Fitting a nanobody to a bacterial glycosyltransferase

A protein surface that mixes exposed backbone, aromatic rings and charged side chains makes competing demands on a binder. Polar groups need partners to replace the water they lose, while the rings need close neighbors that do not crowd them. This site, on a glycosyltransferase from Alphaproteobacteria, poses that problem to a nanobody. Each effect described here rests on a computer's assessment of a predicted complex, so neither structures nor outcomes are measured.

Target sequence (possibly one domain of the enzyme): MRHLVILAKAPHLGAVKCRLGRDIGSLAALQFYERNLRLTLRRLSRDRRWRTSLAITGAPTRWSNITPRNVQIMEQGHGDLGDRMRRVMEAMPSGPVIIIGSDIPNISHHDIYNAFSELGRTDMVLGPALDGGFWLIGEARRRPLPPIFKNVRWSSQYTLKDTLDNLDYRHTYSFIRKLLDVDDGKSYDIWRKTNKKYNL

Starting nanobody: EVQLVESGGGLVQPGGSLRLSCVGSGRSLSSYNMGWYRQAPGQEPEFLARITSGGTTNYADSVKGRFTISRDLAKSTVYLQMDYLKPEDTAVYYCNAISVELADSAWGQGTQVTVSS

Structure prediction before any mutation:
Amino acid sequence: MRHLVILAKAPHLGAVKCRLGRDIGSLAALQFYERNLRLTLRRLSRDRRWRTSLAITGAPTRWSNITPRNVQIMEQGHGDLGDRMRRVMEAMPSGPVIIIGSDIPNISHHDIYNAFSELGRTDMVLGPALDGGFWLIGEARRRPLPPIFKNVRWSSQYTLKDTLDNLDYRHTYSFIRKLLDVDDGKSYDIWRKTNKKYNL
Amino acid sequence: EVQLVESGGGLVQPGGSLRLSCVGSGRSLSSYNMGWYRQAPGQEPEFLARITSGGTTNYADSVKGRFTISRDLAKSTVYLQMDYLKPEDTAVYYCNAISVELADSAWGQGTQVTVSS
């Protein structure tokens, strides 16, 4: 069984998209975050080629209104992003696991299917973000990997490189397409003009 | 983005030799780490050999001394010379290309190698 996990923070004022909030207002930033999360959950949970789970932080009561009934909710737990992703991956039943963030609009079911297809031949798959991080990471889980999140500089231009530096040549991986992170007014305007049907 | 096509597979007798080719297009291979892997039916892919963008080579213990990876950047081609072939070497052989700097990767569609009498 293929497993998709979406990582998300509780959608309340001041907790999400703070830089975007400075450019377009904190309410507009929250509405963008919540709308994008709801659309992503709905779009991706409808595909029966995988099971969709939502891994959360923050107050549980804020999730009931935006989570489809067929989506299992779990907690990320404590620690840095690496600790939380490892915990999430280990909690999934057998089969390949893909984790995506909630901060990237334009994630399609084709992106997720392509990522699972790459895991048919590779140990890992990564969706690179333009800022030097990744918006998607997946593991085939057919054999053990070394600790891939050791010594990673999170929230930096080195996040992807540091993660991959933990692998040697015997472990395989692939990249799928790069995506734009929407984190300020400029990137928001680019997104809005490109995706007219999702205008707020 | 880079695209890869393998060729040179076929039927060969035990003890024989074969040279696989992997032709790249779309970008120069000079910035990529190139590798060869194989997969037999019902098994996981096995790493065989790698040549880094800097020219350093690495081999799996199972093929060390029998297989040689090389490249010709002018022809955009990576080779796998396979000597002293055994029936256990029967598989589909794949090349790949990876650049962390470019965040780009490709896998070929594979070429069949069959070692039998």

Numbering is sequential along each chain and follows no antibody scheme. In the starting model, the nanobody's CDR3 loop meets the target strand running from T172 to F175, along with nearby helix and loop residues. CDR2 and the framework residues Y37 and F47 gather around the target's Y169, while the nanobody's E44 forms a salt bridge with the target's R142. Every mutation is made in the nanobody, on the best design so far, called the incumbent.

Design 1. S105L changes a CDR3 serine that rests against the target's F175 and hydrogen bonds to its backbone. The design is expected to be a much weaker binder, and the starting sequence stays. The prediction yields no reliable pose to inspect, but a plausible reading is that leucine is too large to sit so close to the strand.

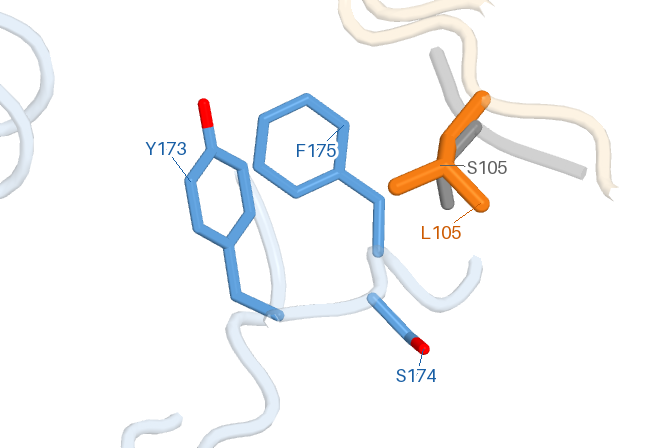
S105L beside the target's Y173, S174 and F175, with the old side chain in gray, the new one in orange and target residues in blue. Only one of the repeated predictions is pictured each time, with dashes for its possible hydrogen bonds; the discussion ignores those that don't recur across predictions.

Design 2. S99E replaces a CDR3 serine that only grazes the target's F175. It ranks lower and is dropped. Glutamate is just as marginal a contact, and the nanobody's A103 now touches F175. These contacts do not explain the decline, which may come from how a longer side chain affects the loop.

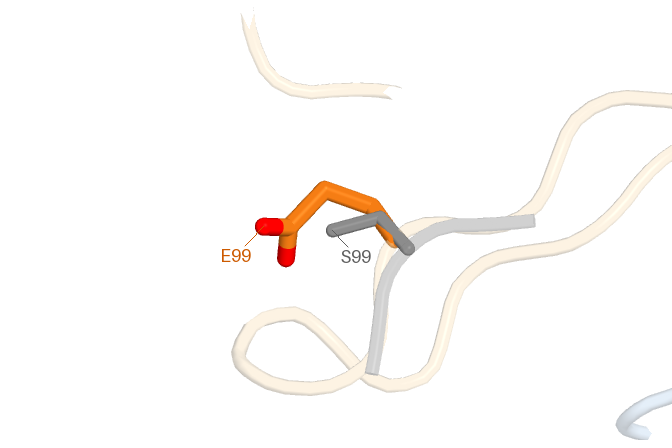
S99E, with no target residue near enough to be drawn.

Design 3. L102E alters a CDR3 leucine whose backbone hydrogen bonds to the target's K178. The calculation disfavors it, so leucine stays. The backbone bond survives, but no salt bridge to the lysine appears, and the nanobody's S105 loses its close fit against the target's F175. The loop may sit better with a nonpolar residue here.

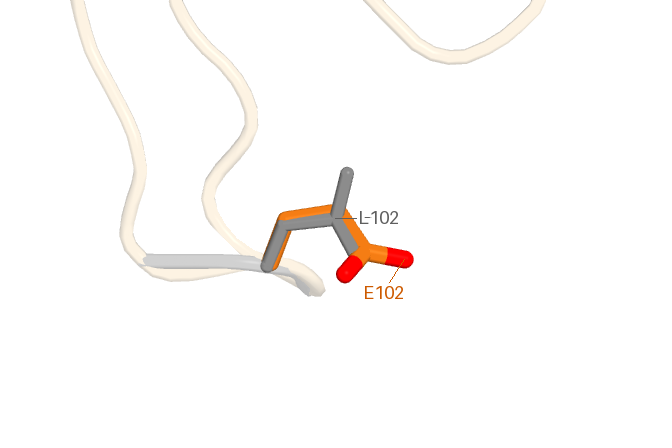
L102E, with no target residue within drawing range.

Design 4. Y59L swaps out a CDR2 tyrosine that brushes the target's Y169. The ranking is essentially unchanged, and the incumbent holds. Leucine makes no consistent contact with the target, which suggests that the tyrosine's glancing touch contributes little.

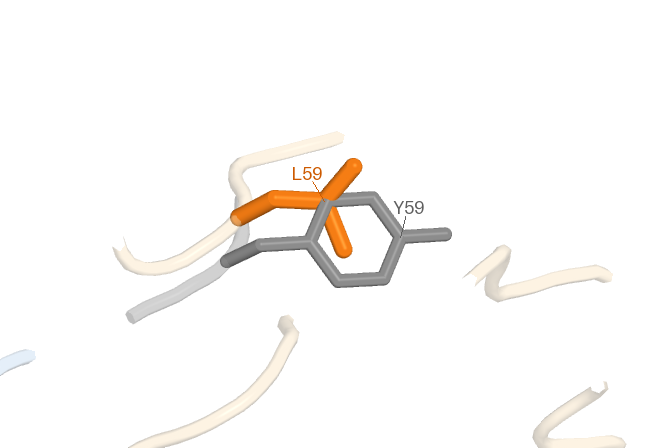
Y59L, shown without target residues because none lies close enough.

Design 5. S105N returns to the serine that hydrogen bonds to the backbone of the target's F175. This design ranks far lower and is discarded. Asparagine keeps that bond and lies against the target's S174 and F175, and the nanobody's I98 also reaches F175. However, the nanobody's W107 loses its hydrogen bond to S174. Even a modestly larger polar group seems to disturb its neighbors.

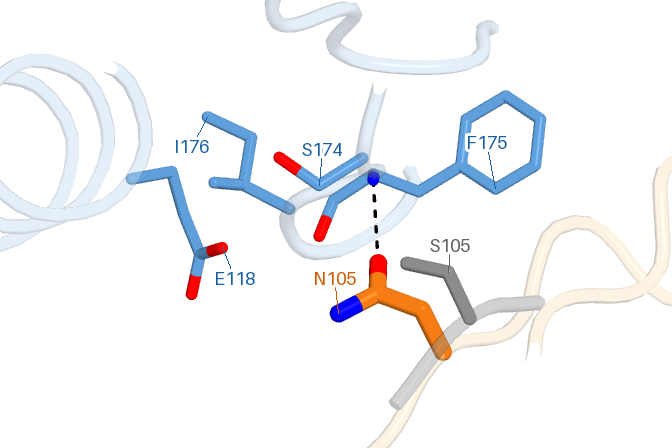
S105N among the target's E118, S174, F175 and I176.

Design 6. S105F puts an aromatic ring in place of the same serine, next to the target's F175. It is strongly disfavored by the calculation and is not kept. The model cannot place the nanobody with confidence. Two phenylalanines can stack well, but only given room, which this position probably lacks.

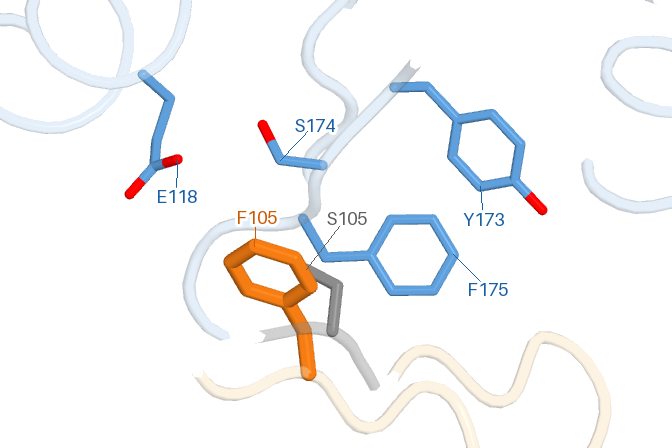
S105F with the target's E118, Y173, S174 and F175.

Design 7. S105I exchanges that serine, with its bond to the target's F175 backbone, for a branched hydrocarbon. A much weaker binder is expected, and serine remains. Again no trustworthy pose emerges. All four replacements are larger than serine, so size is the simplest shared explanation.

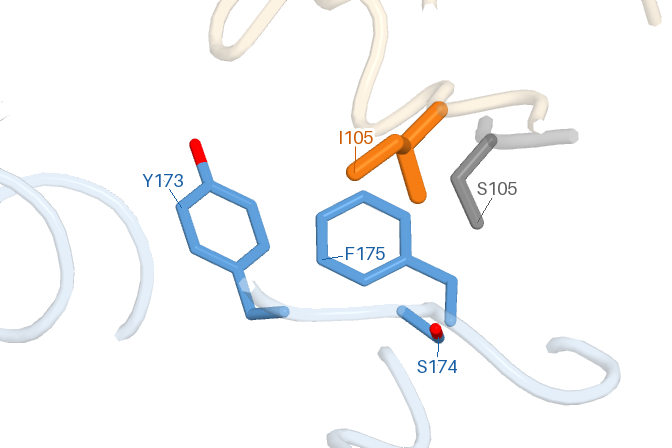
S105I next to the target's Y173, S174 and F175.

Design 8. R50L replaces a CDR2 arginine that lies against the target's Y169. It ranks about level with the incumbent and is not adopted. Leucine has no lasting target contact, and the nanobody's P45 and S105 lose their close fits against the target's R121 and F175, respectively. The arginine's positive charge appears dispensable.

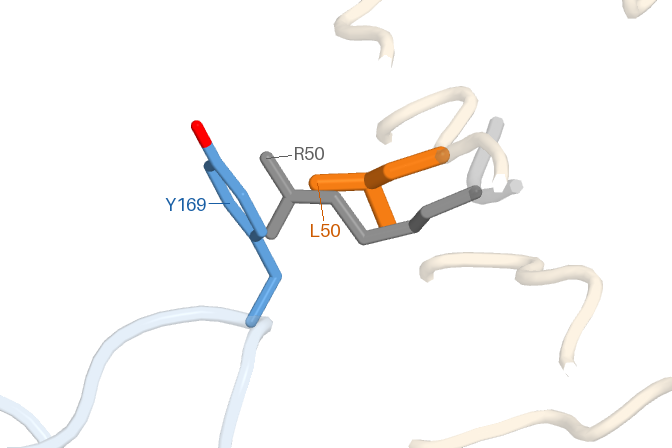
R50L and the target's Y169.

Design 9. I98Q changes a CDR3 isoleucine that leans on the target's Y173. The calculation disfavors it, and isoleucine stays. Glutamine still meets Y173, and the nanobody's A103 gains contact with the target's F175. But the nanobody's S105 fits less closely against F175, and W107 loses its bond to the target's S174. A flexible, polar side chain may brace this part of the interface less well.

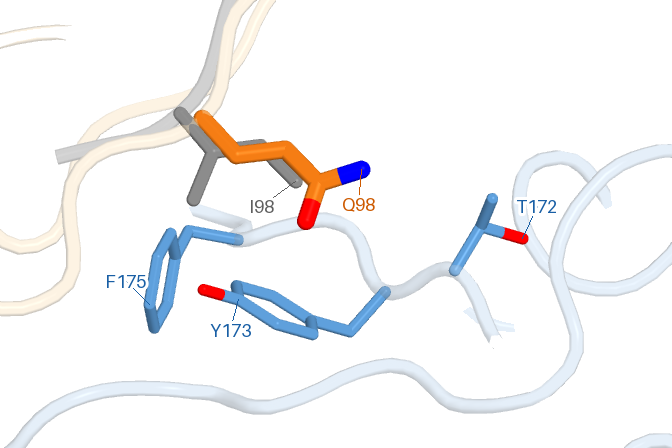
I98Q near the target's T172, Y173 and F175.

Design 10. N58T alters a CDR2 asparagine in contact with the target's Y169. The result is expected to be a stronger binder and becomes the incumbent. Threonine keeps the contact, and its compact shape and methyl group may suit the ring better. Elsewhere, the nanobody's P45 trades contact with the target's R121 for a backbone hydrogen bond to R143, and S105 fits less closely against the target's F175. Part of the gain could therefore come from a small shift of the whole nanobody.

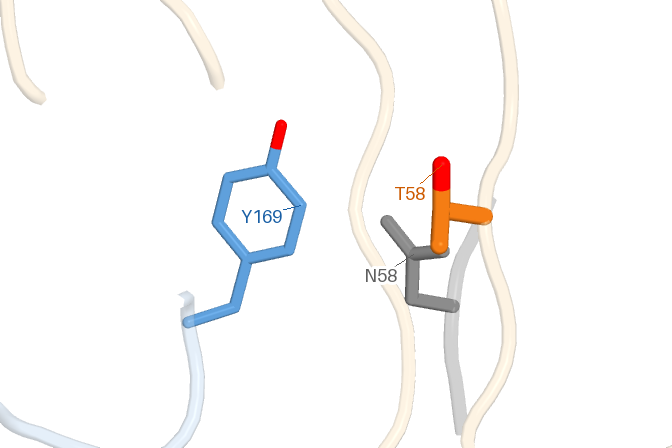
N58T and the target's Y169.

Design 11. S99D, made on the N58T incumbent, revisits the serine at the fringe of the target's F175. The calculation has no real preference, so serine is retained. Aspartate likewise only skims F175. Negative charge alone is thus an unlikely explanation for the glutamate result, although the two were tested on different incumbents.

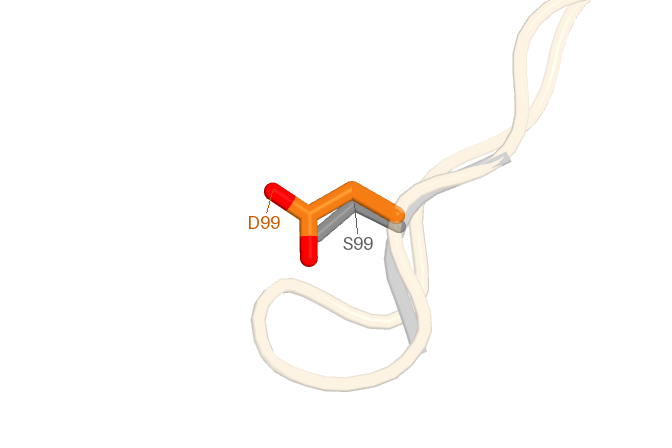
S99D, with no target residue close enough to appear.

Design 12. L102I replaces a leucine that, in this incumbent, has only faint contact with the target's K178. The design ranks about the same and is set aside. Isoleucine makes the backbone hydrogen bond to K178, and the nanobody's A103 touches the target's F175, without evident benefit. Either nonpolar isomer seems to serve.

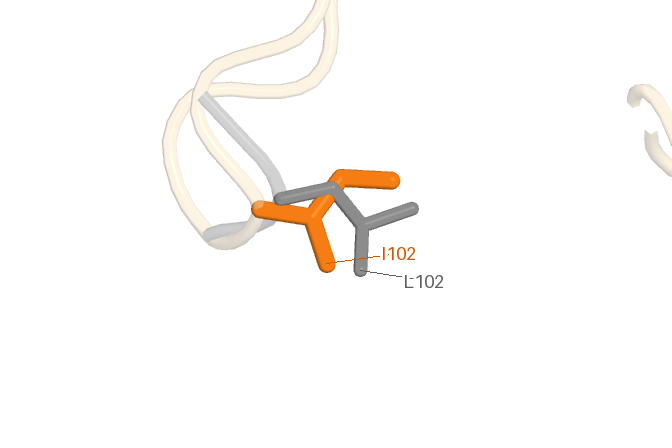
L102I, with no target residue in drawing range.

Design 13. T58F changes the threonine that sits against the target's Y169. It ranks much lower, and threonine stays. Phenylalanine still contacts Y169, but the nanobody's Y37 loses its hydrogen bond to that residue's backbone. The nanobody's E44 also moves away from the target's R143 and the like-charged D123. The large ring probably pushes the framework out of position.

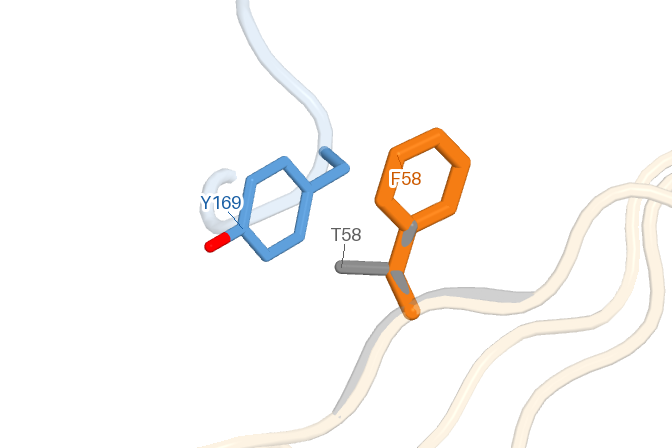
T58F beside the target's Y169, with the old binder laid onto the new pose.

Design 14. V100Y enlarges a CDR3 valine that nestles against K161 and L164 on a target helix. The design is expected to be a far weaker binder and is dropped. Tyrosine touches the same residues, so the contacts alone do not account for the fall. The space may simply suit a small hydrocarbon better than a long ring with a hydroxyl.

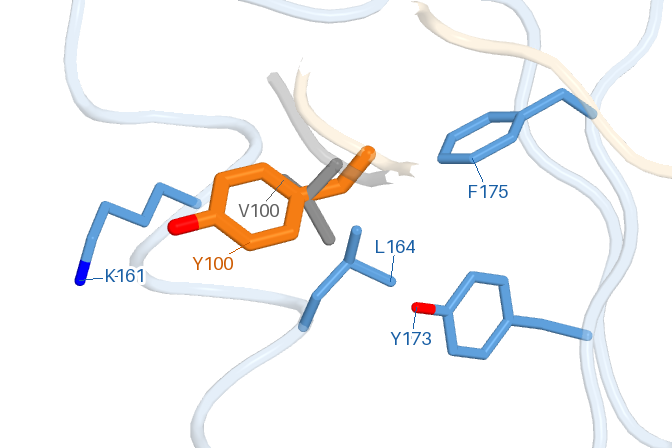
V100Y with the target's K161, L164, Y173 and F175.

Design 15. R50V replaces the arginine that, in the N58T incumbent, both lies against the target's Y169 and hydrogen bonds to it. The calculation favors this design, which takes over as incumbent. Valine gives up the hydrogen bond but keeps the contact, probably offering the ring a compact nonpolar surface without a charge to bury. Leucine did not hold that contact, so shape may matter too, though it was tested before N58T.

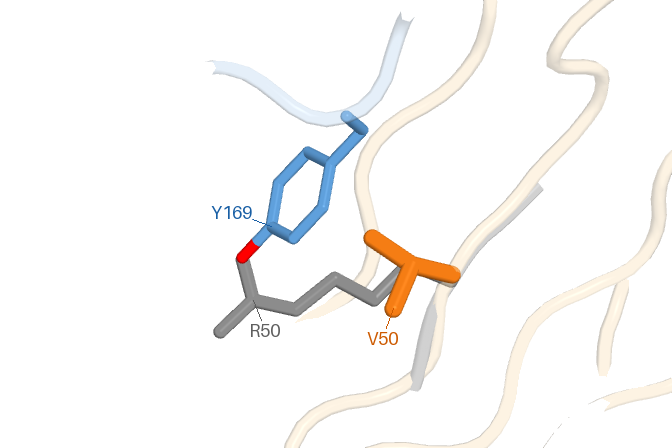
R50V and the target's Y169.

Design 16. V50S, made on the incumbent carrying R50V+N58T, changes the valine that touches the target's Y169. It ranks far lower, and valine is kept. Serine does not maintain contact with the target. Smallness is apparently not enough, and the position seems to need some hydrocarbon reaching the ring.

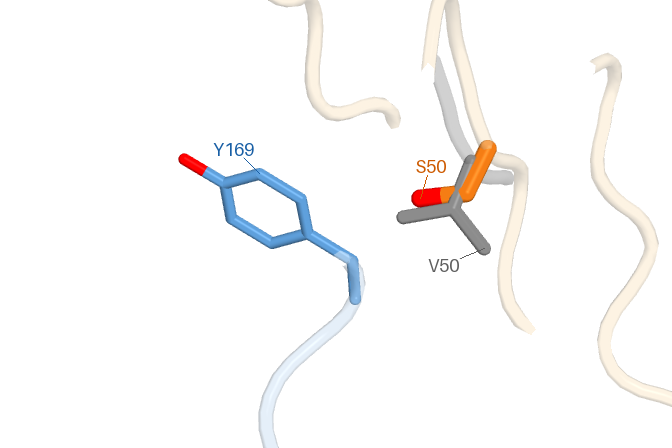
V50S and the target's Y169.

Design 17. V50E introduces an acid in place of the same valine beside the target's Y169. The calculation strongly disfavors it, leaving the incumbent in place. No dependable pose is found. A likely cause is the cost of stripping water from a carboxylate next to an aromatic ring, which accommodates arginine's positive charge more readily.

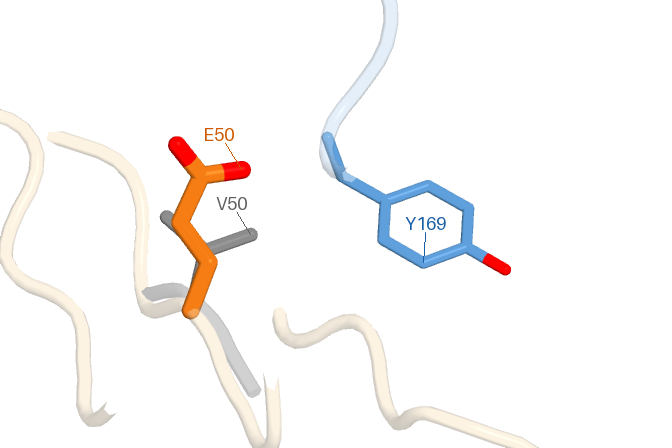
V50E and the target's Y169.

Design 18. S99I changes the serine that lightly brushes the target's F175. A much weaker binder is predicted, and serine stays. Isoleucine hardly reaches F175 either, while the nanobody's A103 gains contact with it. The contacts offer no explanation, but serine, aspartate, glutamate and isoleucine together suggest that the loop prefers a short, polar residue here.

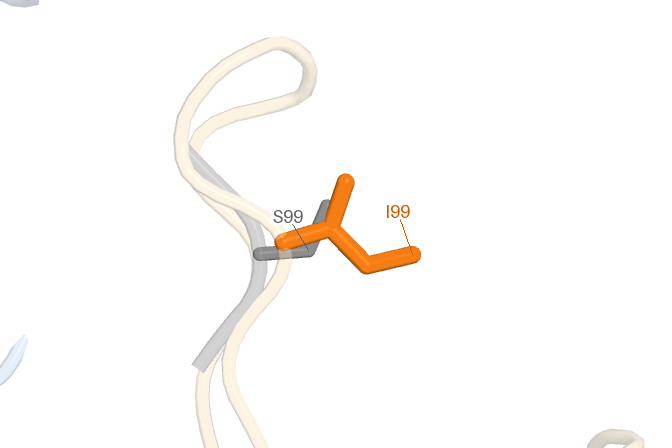
S99I, with no target residue near enough to show.

The best design overall is design 15, carrying R50V+N58T. It ranks far above the starting nanobody, and its interface is predicted with confidence.

Final nanobody: EVQLVESGGGLVQPGGSLRLSCVGSGRSLSSYNMGWYRQAPGQEPEFLAVITSGGTTTYADSVKGRFTISRDLAKSTVYLQMDYLKPEDTAVYYCNAISVELADSAWGQGTQVTVSS

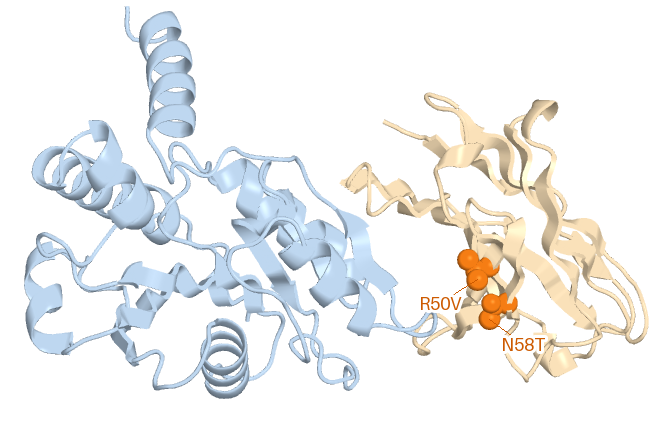
The final complex, with the target in pale blue, the nanobody in pale orange and the side chains changed by R50V+N58T as orange spheres.

For this target, the predictions favor compact, branched side chains around its Y169: valine at nanobody position 50 and threonine at 58. The nanobody's F47 also touches that tyrosine, and Y37 bonds to its backbone. Serine or glutamate at 50 and phenylalanine at 58 are strongly disfavored.

Along the target's strand, the predictions favor keeping the nanobody's small S105, bonded to the backbone of F175, and its nonpolar I98 against Y173. Valine is preferred to tyrosine at position 100, facing the target's K161 and L164. Position 99 does best with a short polar residue and 102 with leucine or isoleucine, even though neither position makes much side-chain contact.

The nanobody's framework completes the modelled interface. W107 lies against the target's R121, T122 and T172 and bonds to S174, E44 pairs with R142, and the backbones of P45 and G108 bond to R143 and R121, respectively. These positions were not mutated, so their importance is inferred from the structure alone. Above all, the predictions argue against added bulk at nanobody positions 58, 100 and 105, where larger replacements rank far lower even when they still touch the target.